Reshaping a nanobody against YhbY

The starting design was a 126-residue nanobody with no reliably predicted seat on its target, the ribosome assembly RNA-binding protein YhbY from Gammaproteobacteria. Every structure and outcome here was computed from models of the complex, not measured.

The target: MSKYTNKQIRHLRSLAHERKPVVIIGDKGLTQGVVDEIKNALEIHELIKVKIRTEEREDRNEMINLITQRTGSTQVQLVGHIVTLFKRSKEAKIPLPKS

The starting nanobody: QVQLVESGGGLVQAGGSLRLSCAASGLTFSGVVMAWFRRAPGKEREFVAAIRWTIGYAYYADSVKGRFTISRDHAKNTVSLQMNSLRPEDTAVYYCAAGRLDPNSNVYPGSSYNYWGQGTRVTVSA

Computed backbone of the complex, before any changes:
């Protein structure tokens, strides 16, 4: 069941358009350090892009599933090797449109 | 077939470090989790650490968090366990294991793993 409405997702995608990746996952993969970096970036920015360097689509999807599970974030979009993630911070910096 | 061969065991003083290695052959990598288990004298085998082979995500037993680091090297087909700040209670035979586990599968029980090495002995002296 989706946590956000289609309208909210479209809004997040629009806001993400001009953003650049703030985390790059390299050859060492999804280390605890990378997970922690993503958590911190989500708390600061709420909406971030992460670049994933896996060659296979199935491996990218597996990595994204673990990222969302361990960080409590939501996948907003995946374009090529770049996933857009959202997690409302304690300060709720990004307002979302109502349904 | 899959073969797992551990190396790097030995005798070390408490507070010291040791690096274990597990050479893997015959693995097909989708969904593979590699793990270290240990069996102390007179004790049941217990989980130490695991790593998802392709994506590098790691799991640790509470007793080793912050002291042990699991890693993998795709080019050499190896999994390593860096053991720092060793204690006498870390004394055990350490086993490398492999299994095919989806992201939601429980990595902790030994029954999740299909392939096992012969083990390498680690002794930590007081």
């Amino acid at each position: 069941m989706s946590k956000y409405t289609n309208k909210q997702i479209r809004h997040l995608r629009s806001l993400a358009h001009e953003r650049k990746p703030v985390v790059i996952i390299g050859d060492k993969g999804l280390t605890q350090g990378v997970v922690d970096e993503i958590k911190n970036a989500l708390e600061i920015h709420e909406l971030i892009k992460v670049k994933i360097r896996t060659e296979e689509r199935e491996d990218r999807n597996e990595m994204i599933n673990l990222i969302t599970q361990r960080t409590g974030s939501t996948q907003v979009q995946l374009v090529g090797h770049i996933v857009t993630l959202f997690k409302r911070s304690k300060e709720a910096k990004i307002p979302l449109p109502k349904s | 077939q899959v073969q797992l061969v551990e190396s790097g065991g030995g005798l070390v003083q408490a507070g010291g470090s040791l690096r274990l290695s597990c050479a893997a052959s015959g693995l097909t990598f989708s969904g593979v989790v590699m793990a270290w288990f240990r069996r102390a004298p007179g004790k049941e085998r217990e989980f130490v650490a695991a790593i998802r082979w392709t994506i590098g995500y790691a799991y640790y037993a509470d007793s080793v968090k912050g002291r042990f680091t699991i890693s993998r090297d795709h080019a050499k087909n190896t999994v390593s366990l860096q053991m720092n700040s060793l204690r006498p209670e870390d004394t055990a035979v350490y086993y490398c294991a492999a299994g095919r586990l989806d992201p939601n599968s429980n990595v902790y029980p030994g029954s999740s793993y299909n392939y096992w090495g012969q083990g390498t002995r680690v002794t930590v002296s007081a």

Numbering ran sequentially along each chain, not by an antibody scheme. All substitutions were in the nanobody, and each mutant was built from and compared with the best design so far, the reference.

1. Asparagine in place of Thr54, in CDR2, ranked far higher. The nanobody now had a defined position, with Asn54 lying against target Asp59 and hydrogen-bonding to it. The longer amide plausibly reached that carboxylate better than threonine's hydroxyl. This mutant became the reference.

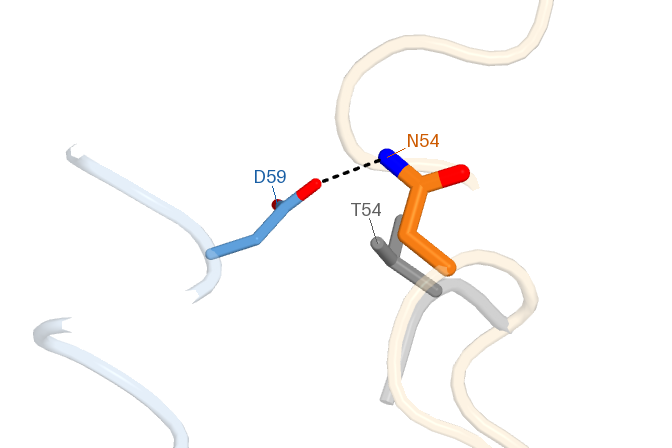
Asparagine (orange) in place of Thr54 (gray), with target Asp59 (blue). The close-ups each come from a single predicted structure, whose polar contacts are dashed; the text follows the consensus of the predictions, so the two can differ.

2. Methionine in place of Ile55, in CDR2, ranked far lower. Ile55 had nestled against target Asp59, Glu62 and Met63 while forming a backbone-to-backbone hydrogen bond with target Leu30. The mutant had no settled position, perhaps because flexible methionine fitted this helical surface poorly.

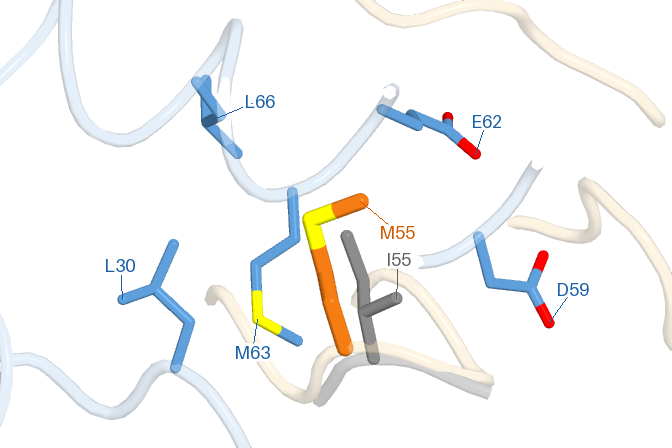
Methionine in place of Ile55, with target Leu30, Asp59, Glu62 and Met63.

3. Phenylalanine in place of Tyr57 in CDR2, with asparagine in place of Asp102 in CDR3, ranked about level, so the reference stayed. The ring still covered target Leu30, Leu66 and Arg70, and tyrosine's hydrogen bond to that arginine seemed dispensable. Neither residue at position 102 made lasting contact.

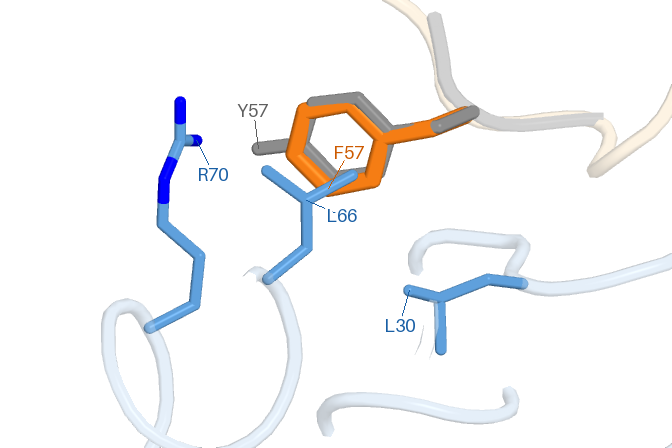
Phenylalanine in place of Tyr57, with target Leu30, Leu66 and Arg70.

4. With valine in place of Arg52 and tyrosine in place of Ile55, both in CDR2, the design ranked far lower. It could not be placed reliably. Valine could not supply Arg52's salt bridge to target Glu62, and tyrosine may have crowded isoleucine's site.

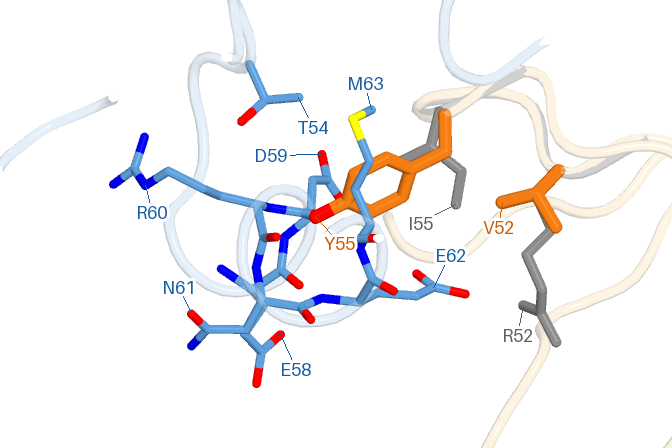
Valine in place of Arg52 and tyrosine in place of Ile55, overlaid on the reference pose, with target Asp59, Glu62 and Met63.

5. Aspartate in place of Arg52, glutamate in place of Gly56 and leucine in place of Tyr57, all in CDR2, together ranked far lower. Docking became uncertain. Target Glu62 may have repelled the aspartate, but the aromatic ring was also gone, and glutamate added bulk where glycine had grazed target Lys28, Leu30 and Thr31.

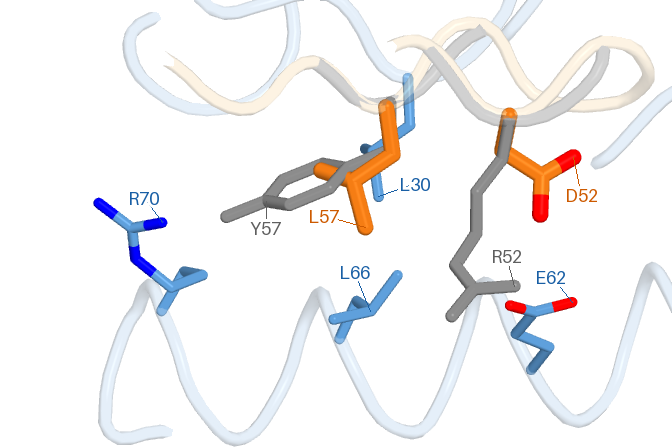
Aspartate in place of Arg52 and leucine in place of Tyr57, overlaid on the reference pose, with target Leu30, Glu62, Leu66 and Arg70.

6. A mutant carrying lysine in place of both Asn54 and Gly56 ranked far lower. No clear arrangement emerged. Lys54 might have paired with target Asp59, asparagine's former partner, but Lys56 may have met repulsion from target Lys28.

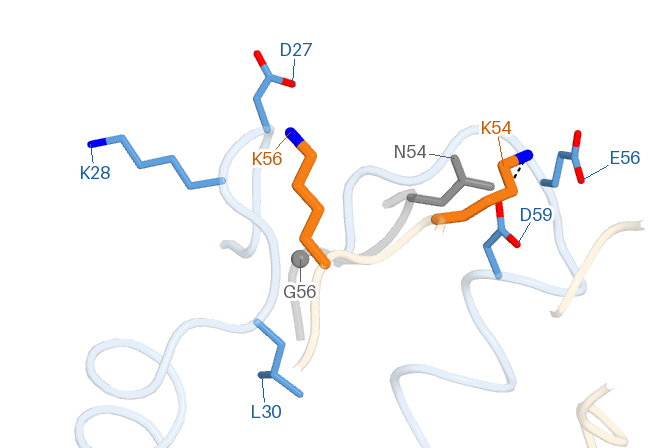
Lysine in place of Asn54 and Gly56, with target Asp27, Lys28 and Asp59.

7. Asparagine in place of Tyr57 ranked far lower. The nanobody lost its defined seat, probably because a small amide could not cover target Leu30, Leu66 and Arg70 as the ring had.

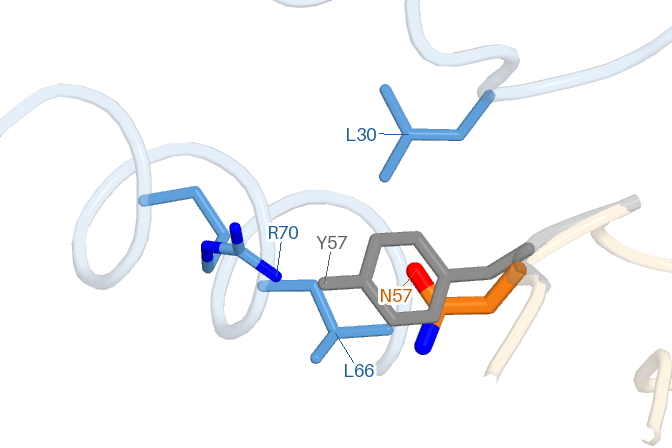
Asparagine in place of Tyr57, overlaid on the reference pose, with target Leu30, Leu66 and Arg70.

8. With lysine in place of Tyr57, the ranking was far lower. Placement was again unreliable. A flexible, positive chain presumably suited neither the target's two leucines nor its Arg70.

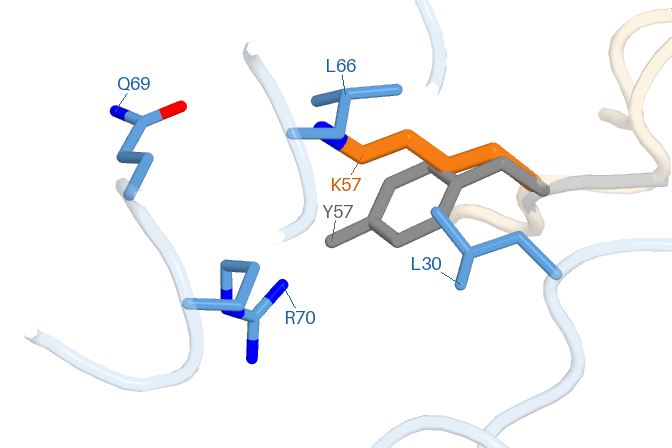
Lysine in place of Tyr57, overlaid on the reference pose, with target Leu30, Leu66 and Arg70.

9. Valine in place of Tyr57 ranked far lower. It too gave no dependable complex, suggesting that hydrophobicity alone was insufficient and that this patch called for a ring's reach and breadth.

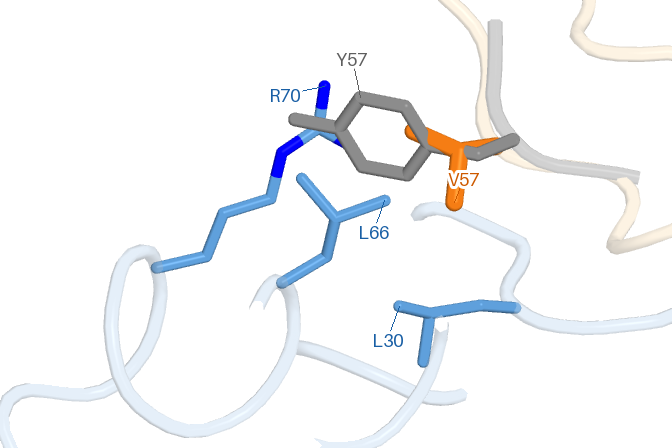
Valine in place of Tyr57, with target Leu30, Leu66 and Arg70.

10. Pairing phenylalanine in place of Gly56 with histidine in place of CDR3's Pro103 gave a mutant that ranked lower. Phe56 leaned on target Lys28, and position 103 shifted from target Glu62 to Asn65 and Leu66. Nanobody Arg72, however, lost its hydrogen bond to the backbone of target Asp27, a cost that may have outweighed the new packing.

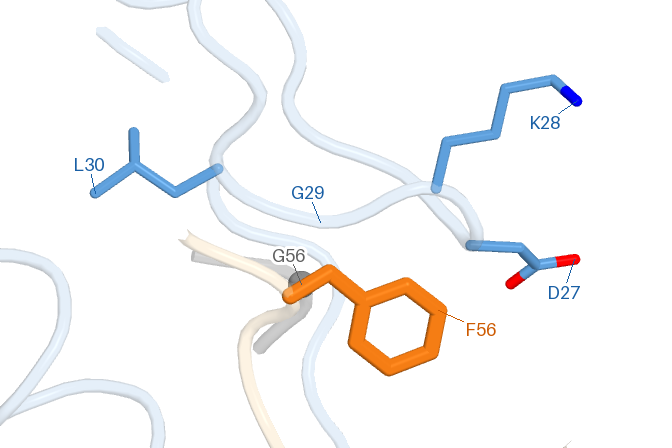
Phenylalanine in place of Gly56, with target Asp27, Lys28, Gly29 and Leu30.

11. Phenylalanine in place of Ile55 and asparagine in place of Pro103 ranked lower. Both original residues had rested against target Glu62, and without them the orientation was uncertain. Extra bulk at 55 or a looser CDR3 could have been responsible.

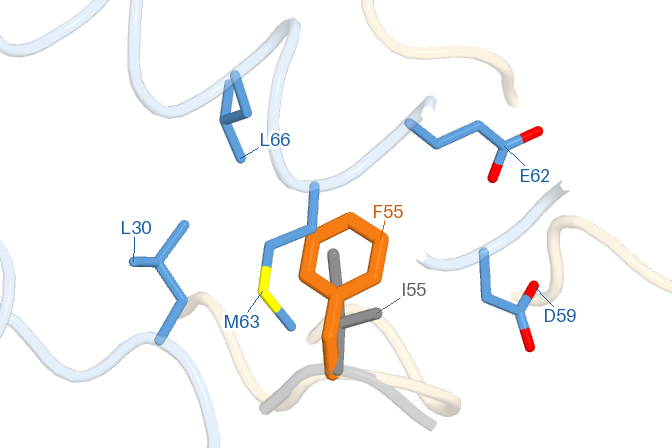
Phenylalanine in place of Ile55, with target Leu30, Asp59, Glu62 and Met63.

12. The mutant with aspartate in place of Asn54, leucine in place of Ile55 and isoleucine in place of Tyr57 ranked far lower. It found no convincing position. Likely liabilities were a negative charge facing target Asp59, an altered shape at 55 and the missing ring.

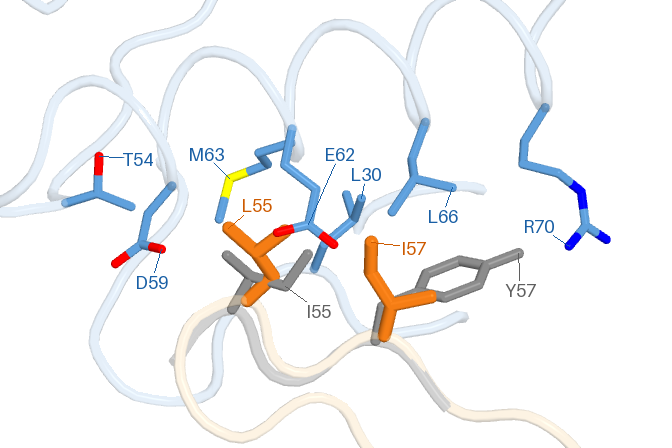
Leucine in place of Ile55 and isoleucine in place of Tyr57, overlaid on the reference pose, with target Leu30, Met63, Leu66 and Arg70.

13. Phenylalanine in place of Tyr57 and valine in place of Pro103 ranked higher, and both entered the reference. The ring kept its partners and added target Thr31, Gln32 and Val35, while position 103 moved from target Glu62 to Asn65 and Leu66. Nanobody Ser30, in CDR1, gained a hydrogen bond to target Glu58, although nanobody Asn54, Ile55 and Arg72 lost theirs. Broader packing plausibly compensated. Phe57 had brought no gain in mutant 3, which pointed toward valine or the combination, but valine was never tested alone.

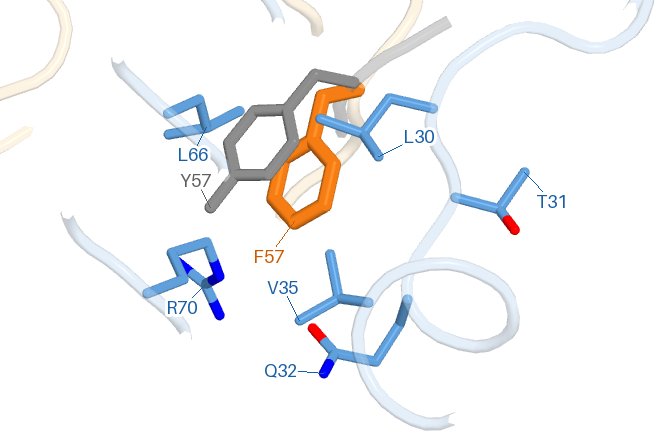
Phenylalanine in place of Tyr57, with target Leu30, Thr31, Gln32, Val35, Leu66 and Arg70.

14. With methionine in place of Ser30, lysine in place of Arg52 and valine in place of Ile55, the design ranked far lower. Its position was unresolved. Methionine lacked serine's hydroxyl for target Glu58, while the two shorter side chains may have engaged the helix around target Glu62 less well.

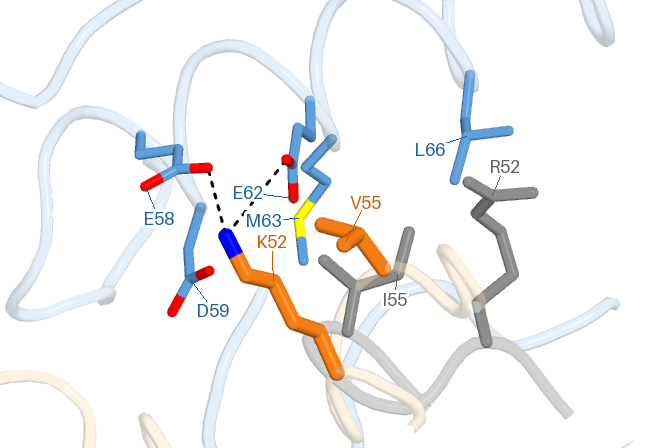
Lysine in place of Arg52 and valine in place of Ile55, with target Asp59, Glu62 and Met63.

15. Lysine in place of Arg52, asparagine in place of Gly56 and arginine in place of Tyr59, all in CDR2, ranked far lower. Lys52 kept the salt bridge, Asn56 hydrogen-bonded to the backbone of target Lys28, and nanobody Ile55 and Val103 gained backbone hydrogen bonds. But where tyrosine had only brushed target Leu66 and Arg70, Arg59 brought like charges together, and contacts with target Thr31, Glu58 and Asn65 disappeared. Repulsion was a plausible cause, though not isolated.

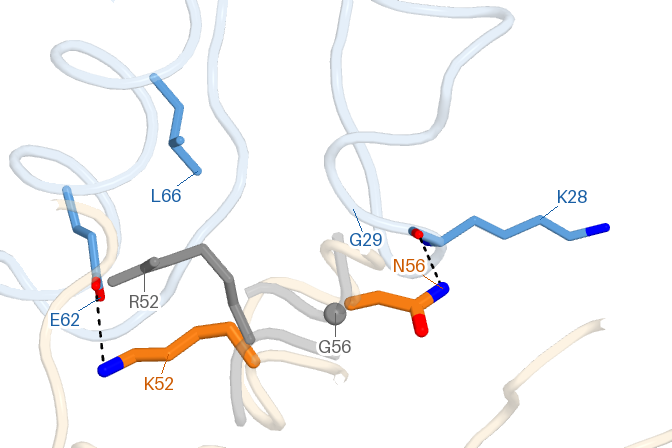
Lysine in place of Arg52 and asparagine in place of Gly56, with target Lys28 and Glu62.

16. Tyrosine in place of Trp53 and isoleucine in place of Ala58 in CDR2, with histidine in place of Asn104 in CDR3, ranked higher, and all three were kept. Their own contacts did not explain this: before and after, positions 53 and 58 made no consistent contact, and 104 only skimmed target Gln69. Elsewhere, nanobody Asn54 and Ile55 regained their hydrogen bonds to target Asp59 and Leu30, and the Val103 backbone gained one to target Gln69. The loops may have been subtly repositioned.

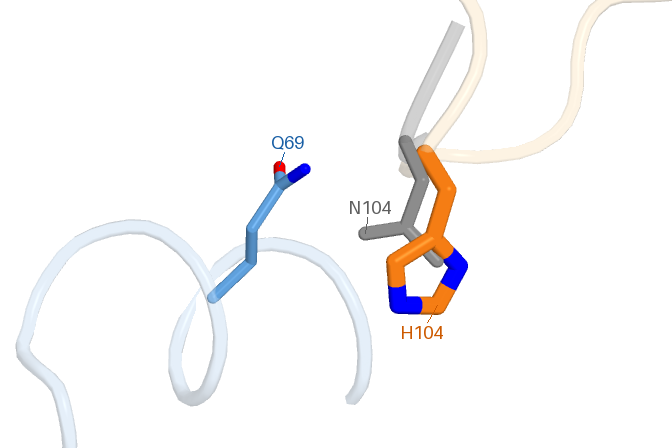
Histidine in place of Asn104, with target Gln69.

Mutant 16 was the best design overall. It ranked far higher than the start, with moderate confidence in its predicted interface.

Its sequence: QVQLVESGGGLVQAGGSLRLSCAASGLTFSGVVMAWFRRAPGKEREFVAAIRYNIGFIYYADSVKGRFTISRDHAKNTVSLQMNSLRPEDTAVYYCAAGRLDVHSNVYPGSSYNYWGQGTRVTVSA

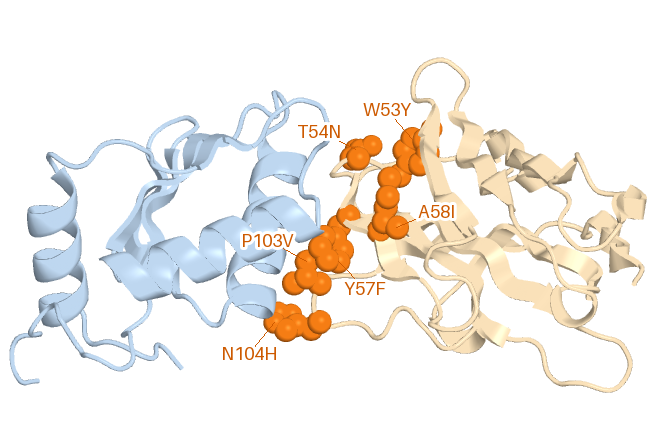
The final complex, with the target pale blue, the nanobody pale orange and side chains that differ from the start as orange spheres.

Against YhbY, the predictions favored an interface carried by CDR2. Facing the target's acidic helix, they favored arginine at nanobody position 52 for target Glu62, a neutral amide at 54 for target Asp59, and isoleucine at 55, its backbone paired with target Leu30. At 57 they favored an aromatic ring over target Leu30, Leu66 and Arg70. Support came from serine at 30, bonded to target Glu58, and valine at 103, against target Asn65 and Leu66.

The predictions most clearly disfavored methionine at 55 and nonaromatic residues at 57. On the weaker evidence of combined substitutions, they also argued against other replacements for Ile55, anything larger than glycine at 56, and like charges near target Asp59, Glu62 or Arg70.